User: The target is YabA, a replication initiation control protein from Bacillales.

Target sequence: MDKLELFKQFEQLEERLGIAFEHLGALKTELVRLLEENHQLTDENRQLREMLKQQASPETEHQEKKATPAIGEGHDNLARLYNEGFHICNIYYGHLRNEGDCLFCLSFLNK

Starting minibinder: SAEESEDEEIEEIIKQIIAEYKEIIEIFIELMELLIKMLESEDLDEEDREEFRKLFIQLIKLFIKFMAAQ

Predicted complex (target, then binder):
Amino acid sequence: MDKLELFKQFEQLEERLGIAFEHLGALKTELVRLLEENHQLTDENRQLREMLKQQASPETEHQEKKATPAIGEGHDNLARLYNEGFHICNIYYGHLRNEGDCLFCLSFLNK
Amino acid sequence: SAEESEDEEIEEIIKQIIAEYKEIIEIFIELMELLIKMLESEDLDEEDREEFRKLFIQLIKLFIKFMAAQ
């Protein structure tokens, strides 16, 4: 039983833990980036399809516009929506949260 | 298709994230086991024992914080 060897093993495990935390952070960042890109492309496709539908039958279409009171800066508005119980991450944007805090939303707010 | 390729990329990253969570948990377990072994060592004086006890408490706090963030 060597006290120095036990301390050395502890330091090696501590270093492995630090590296693993860094890898996890990088993976989460890349996941968020990919999901944001995917959601943006999906929204653009949906908007284009809606525009094509509107051009096909302009007489039967009505525009529902909502006069939203403009409130301050974009980050503060997103934080308010999150506190009201909505997802603000690109993954679930606009859906009600069912299980408390969303890690993707909180990560988005802290960036 | 390009759509399926991107979905596969997202799925692969999710699998890597899950594997990294498992690795972190395994490392926490190994650290706790090592600290227990160090605390059970009869060659430690009281000063070293107190230092290891503090490290063990800090490790538990870090683990709880990590699990709560998931």
């Amino acid at each position: 039983m060597d006290k120095l060897e036990l301390f050395k093993q502890f330091e090696q495990l501590e270093e492995r833990l630090g590296i693993a935390f860094e890898h996890l952070g990088a993976l989460k960042t890349e996941l968020v980036r990919l999901l944001e890109e995917n959601h943006q492309l999906t929204d653009e496709n949906r908007q284009l399809r809606e525009m094509l539908k509107q051009q096909a039958s302009p007489e039967t279409e009505h525009q529902e516009k909502k006069a939203t009171p403009a409130i301050g800066e974009g980050h503060d508005n997103l934080a308010r929506l999150y506190n009201e119980g909505f997802h603000i991450c690109n993954i679930y944007y606009g859906h009600l949260r069912n299980e408390g805090d969303c890690l993707f939303c909180l990560s988005f707010l802290n960036k | 298709s390009a759509e399926e390729s991107e979905d596969e990329e997202i799925e692969e990253i999710i699998k890597q994230i899950i594997a990294e969570y498992k690795e972190i948990i395994e490392i926490f377990i190994e650290l706790m086991e090592l600290l227990i072994k160090m605390l059970e060592s009869e060659d430690l004086d009281e000063e070293d024992r107190e230092e290891f006890r503090k490290l063990f408490i800090q490790l538990i706090k870090l683990f709880i914080k990590f699990m709560a963030a998931q």

Advisor: All structures and effects here are computed, with none measured by experiment.

User: Would the binder mutations I24T and L62Y hurt how it sticks to the target?

Advisor: Yes, they're predicted to hurt badly. Binder I24 rests against target A20, F21 and L24, while binder L62 grazes target L17 and F21. The variant has no reliable bound structure. Polar threonine may suit that greasy patch poorly, or tyrosine may crowd it. The starting design remains the template, our best so far.

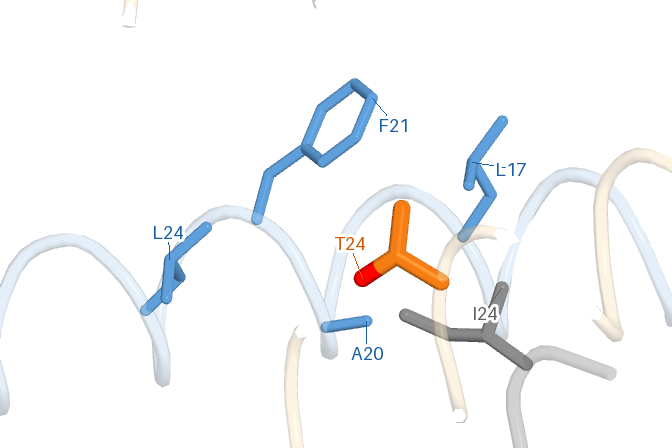
I24T near target L17, A20, F21 and L24, with the old side chain gray, the new one orange and target residues blue. Dashes in these pictures mark polar contacts in a single prediction; the discussion ignores those that don't recur across predictions.

User: Is E42M tolerated without loss of affinity?

Advisor: No, predicted affinity falls, so the template stays. Binder E42 sits in a loop without lasting target contact, yet the variant cannot be placed confidently. The contacts don't explain why.

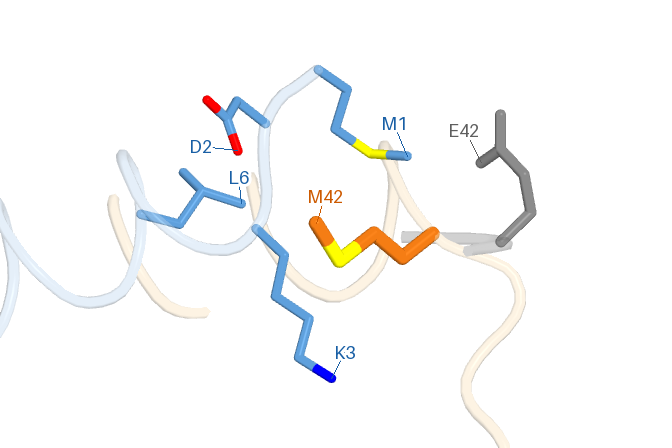
E42M laid onto the template's pose, with target M1, D2, K3 and L6.

User: Describe the predicted binding consequence of E20D.

Advisor: Negligible. In helix 1, binder E20 touches target A20, H23 and L24. The shorter aspartate leaves A20 but hydrogen-bonds to H23 and the L24 backbone, while binder I10 loses target L35. Gains and losses may cancel, and the template is unchanged.

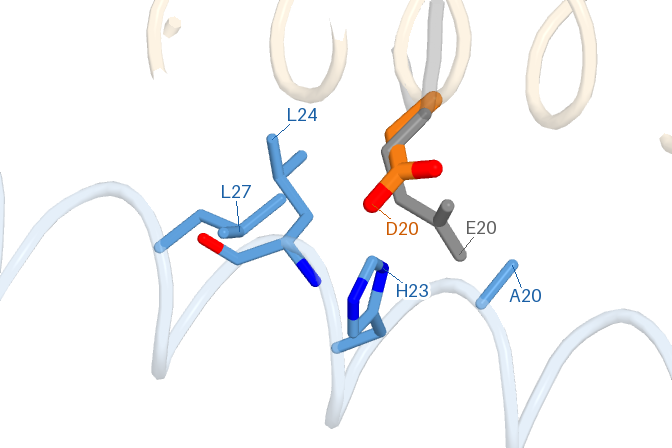
E20D beside target A20, H23, L24 and L27.

User: Would E20K hurt binding?

Advisor: No, it's predicted to help, actually. Lysine meets target A20, H23 and L24 just as glutamate does, so the contacts offer no clear reason. Its positive charge may suit this glutamate-rich target. E20K enters the template.

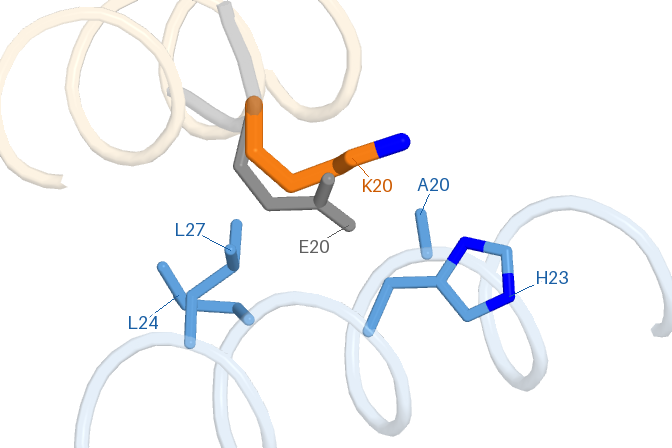
E20K beside target A20, H23, L24 and L27.

User: Are I24V and L55S tolerated together?

Advisor: No, modelled affinity drops sharply, with no convincing complex, and neither is kept. Valine shortens the side chain lying against target A20, F21 and L24. Binder L55, in helix 2, has no steady target contact in this template, but serine could weaken the binder's own core. Either might be responsible.

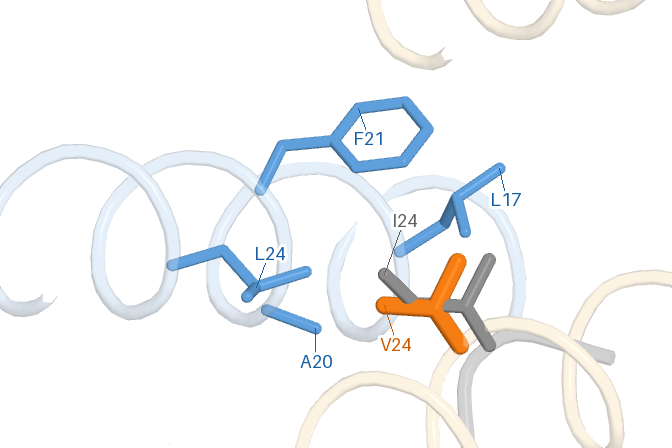
I24V with target L17, A20, F21 and L24.

User: What is the prediction for E30A with L34P?

Advisor: Decline. Binder E30 touches target L13 and forms a salt bridge with R16, while binder L34 lies against target Q9 and F10. The variant's placement is uncertain. Alanine cannot form that bridge, and proline probably distorts helix 1. The template stands.

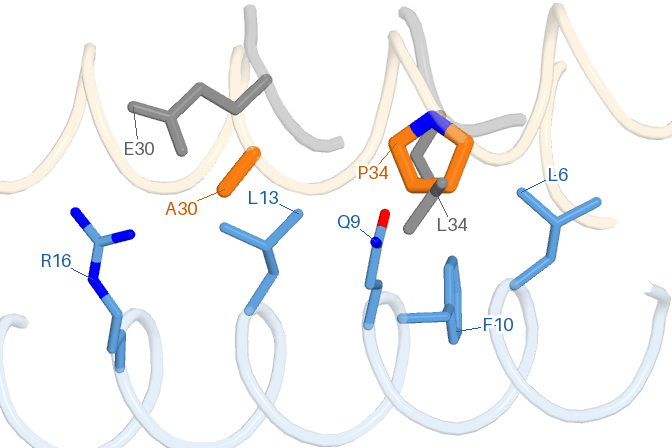
L34P and E30A laid onto the template's pose, near target Q9, F10, L13 and R16.

User: Would L31F with F52L weaken the binder's hold?

Advisor: Yes, that's the prediction, so both are dropped. Binder F31 keeps target F10 and L13 and adds E14, but binder L52 loses phenylalanine's contact with target F7. Losing that aromatic pairing may outweigh the gain.

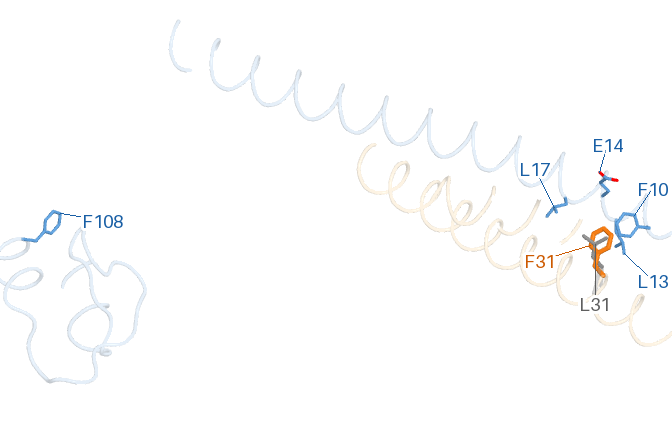
L31F near target F10, L13, E14 and L17.

User: Does affinity survive a step combining L31H, L35V, K37L and Q58E?

Advisor: No, a loss is expected, and the template stays. Binder H31 keeps target F10 and L13 and adds E14, binder V35 still meets target F10, and positions 37 and 58 remain off the interface. The binder shifts, and its I17 loses target L24. Polar histidine and smaller valine may cover target F10 less well.

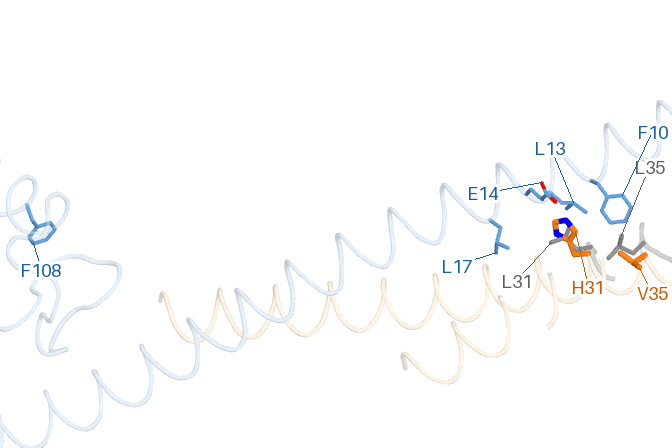
L31H and L35V near target F10, L13, E14 and L17.

User: Sum up I17T, I27E, E30F and F52M together.

Advisor: A steep predicted decline, with no dependable pose, so none is kept. In the template, binder I17 contacts target L24, L27, K28 and L31, and binder I27 contacts target L13, R16 and L17. Polar replacements probably suit these largely oily patches poorly. The step also removes the binder's E30 and F52, partners of target R16 and F7 respectively.

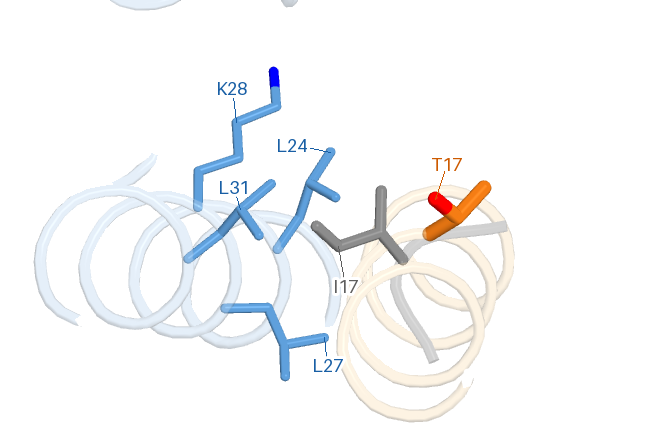
I17T laid onto the template's pose, with target L24, L27, K28 and L31.

User: Would E6L with L31M hurt binding?

Advisor: No, they're expected to help, and both join the template. Binder E6 sits near the like-charged target E37, whereas leucine nestles against target L34, E37 and N38. Flexible binder M31 keeps target F10 and L13 and adds E14 and L17. Less repulsion, fuller packing or both could explain it.

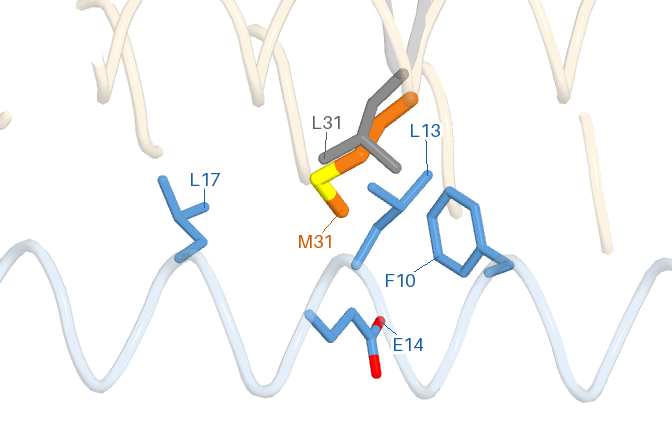
L31M among target F10, L13, E14 and L17.

User: Are E9Y, K22I, I27F and L34V tolerated?

Advisor: No, computed affinity falls, and the template holds. Binder Y9 firms up a faint contact with target L34, and position 22 stays off the interface. Binder F27 adds target L13 and A20 to R16 and L17. Binder V34 trades target Q9 and L13 for L6, which binder K37 also reaches. However, binder I17 loses target L24, and binder E30 loses its salt bridge to target R16, perhaps because the new ring crowds it.

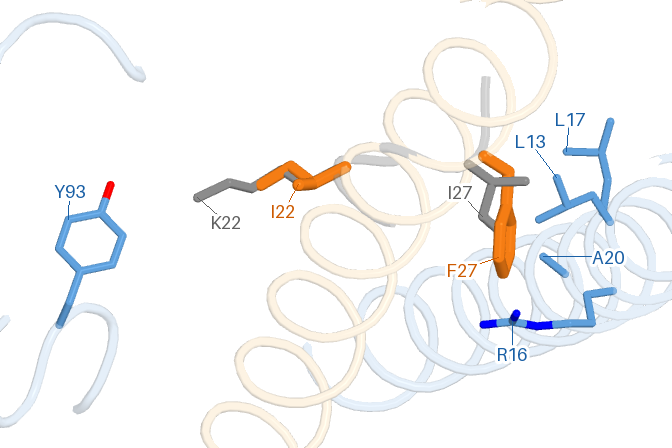
I27F and K22I with target L13, R16, L17, A20 and Y93.

User: Briefly, what is the consequence of I17F with I27W?

Advisor: A large predicted decline, so neither is adopted. Binder I17 fits among target L24, L27, K28 and L31, and binder I27 against target R16 and L17. With aromatics there, no credible complex emerges. The rings may be too bulky for closely packed helices.

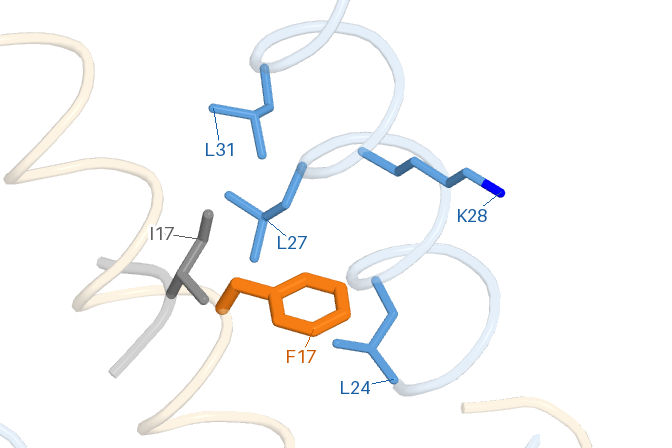
I17F among target L24, L27, K28 and L31.

User: Would L44D hurt how the binder sticks?

Advisor: Yes, it's predicted to hurt severely, so L44 stays. This binder loop residue leans on target K3. Although aspartate could attract lysine, the variant has no trustworthy pose. Leucine's nonpolar bulk may support both that contact and the turn between the binder's helices.

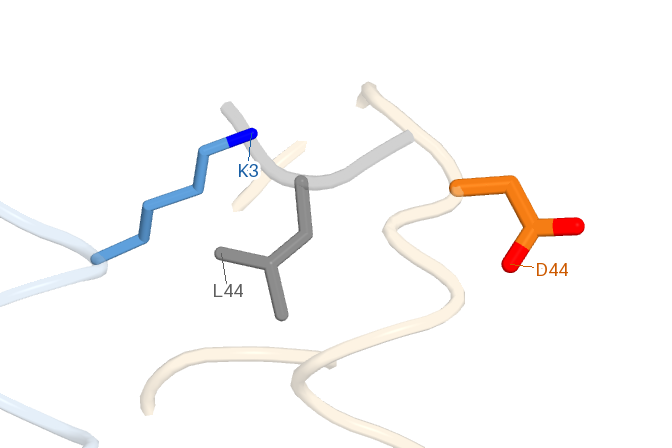
L44D laid onto the template's pose, beside target K3.

User: Is E9Q with L34V tolerated without loss of affinity?

Advisor: Yes, and predicted affinity even improves, so both are carried forward. Binder Q9 settles against target L34, which glutamate only brushes. Binder V34 keeps target F10 and again swaps Q9 and L13 for L6. Binder I27 gains target L13, and binder K37 gains target L6. L34V also appears in a losing step, so the accompanying mutations seem to matter.

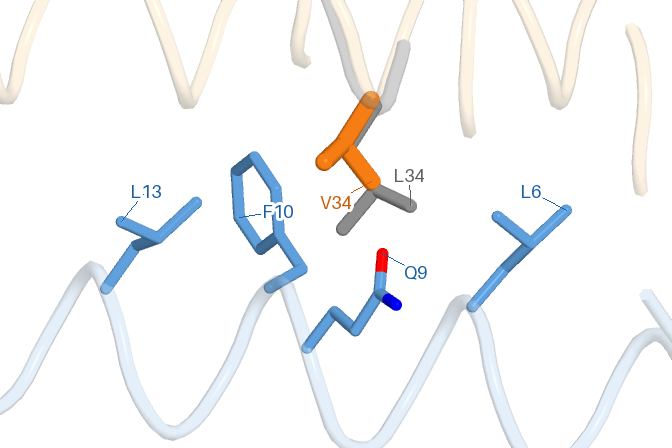
L34V near target L6, Q9, F10 and L13.

User: Give a verdict on the predicted effect of L6P, M38L, K65D and Q70N.

Advisor: Neutral. The pose shifts, and binder P6 gives up target L34 and E37, only skimming N38. Binder L38 keeps target L6 but trades F7 for K3. Binder D65 stays off the interface, and N70 newly grazes target K28. The contacts don't explain why so little changes, and the template stays.

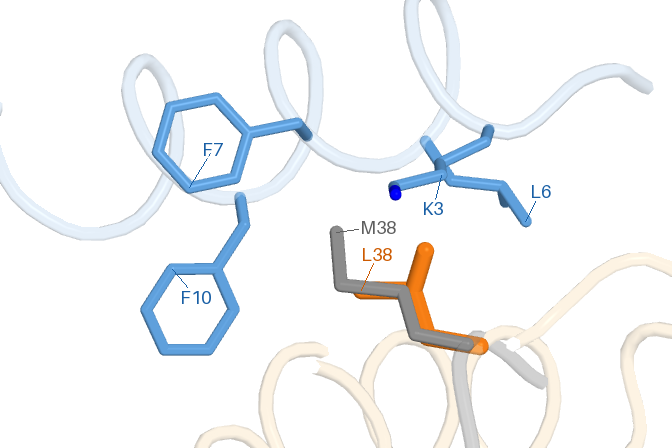
M38L near target K3, L6, F7 and F10.

User: Would E11A with I13V hurt binding?

Advisor: No, no real effect is predicted, and neither is kept. Binder position 11 has no stable target partner either way. Binder V13 loses target E30 but retains L27 and L31, which may be the contacts that matter more.

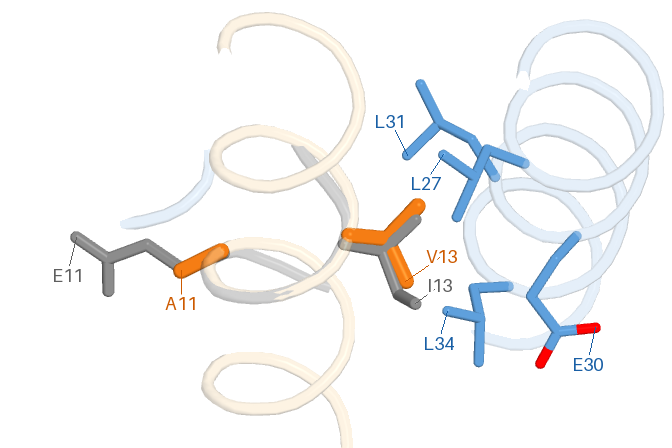
I13V and E11A with target L27, E30, L31 and L34.

User: Are E12D, S41M, E51M and L55M tolerated?

Advisor: Yes, and modelled affinity rises, making this the template. None of the replaced residues touches the target steadily. Now binder M41 reaches from the loop to target K3 and L6. In helix 2, binder M51 meets target F7, and binder M55 meets target F7 and F10. Binder D12 stays clear. Broader hydrophobic coverage probably helps, though no mutation is tested alone.

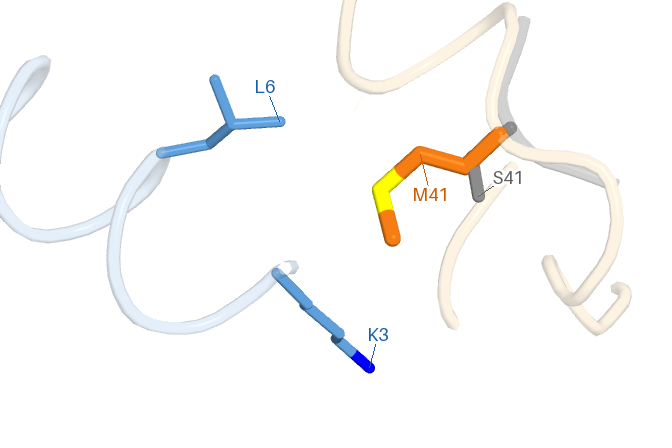
S41M beside target K3 and L6.

User: Which design is best overall?

Advisor: That latest template, predicted to bind far better than the start, with a confidently modelled interface. It carries E6L, E9Q, E12D, E20K, L31M, L34V, S41M, E51M and L55M.

Final sequence: SAEESLDEQIEDIIKQIIAKYKEIIEIFIEMMEVLIKMLEMEDLDEEDREMFRKMFIQLIKLFIKFMAAQ

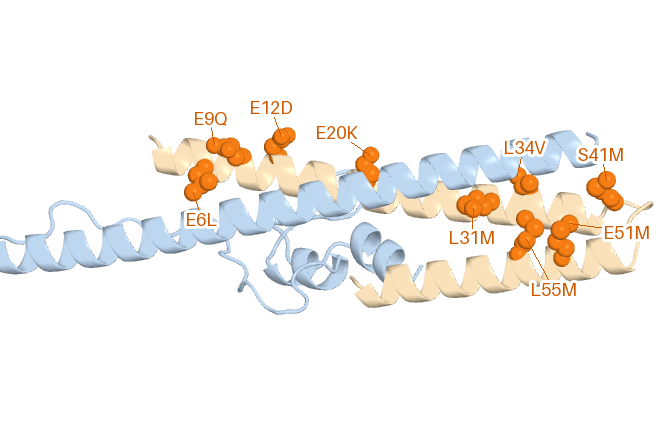
The final complex, with the target pale blue, the binder pale orange and changed side chains as orange spheres.

User: What does this target want from a binder?

Advisor: The predictions favor a long hydrophobic stripe matching the target's helical face from L6 to L35. In the middle, binder I17, I24 and I27 look best left as isoleucine, although every substitution there comes with other mutations.

Around target L6, F7 and F10, the favored binder has methionines at 31, 38, 41, 51 and 55, compact V34 and aromatic F52. Near target L34, it has uncharged L6 and Q9 in place of glutamates. Along the edges, binder K20 sits by target H23, while binder E30 and D48 form salt bridges with target R16 and K3 respectively.

The predictions argue against aspartate at binder position 44 and methionine at 42. Less certainly, since the mutations come in groups, they also disfavor polar or bulky aromatic residues at 17 and 27, smaller residues at 24 and proline at 34.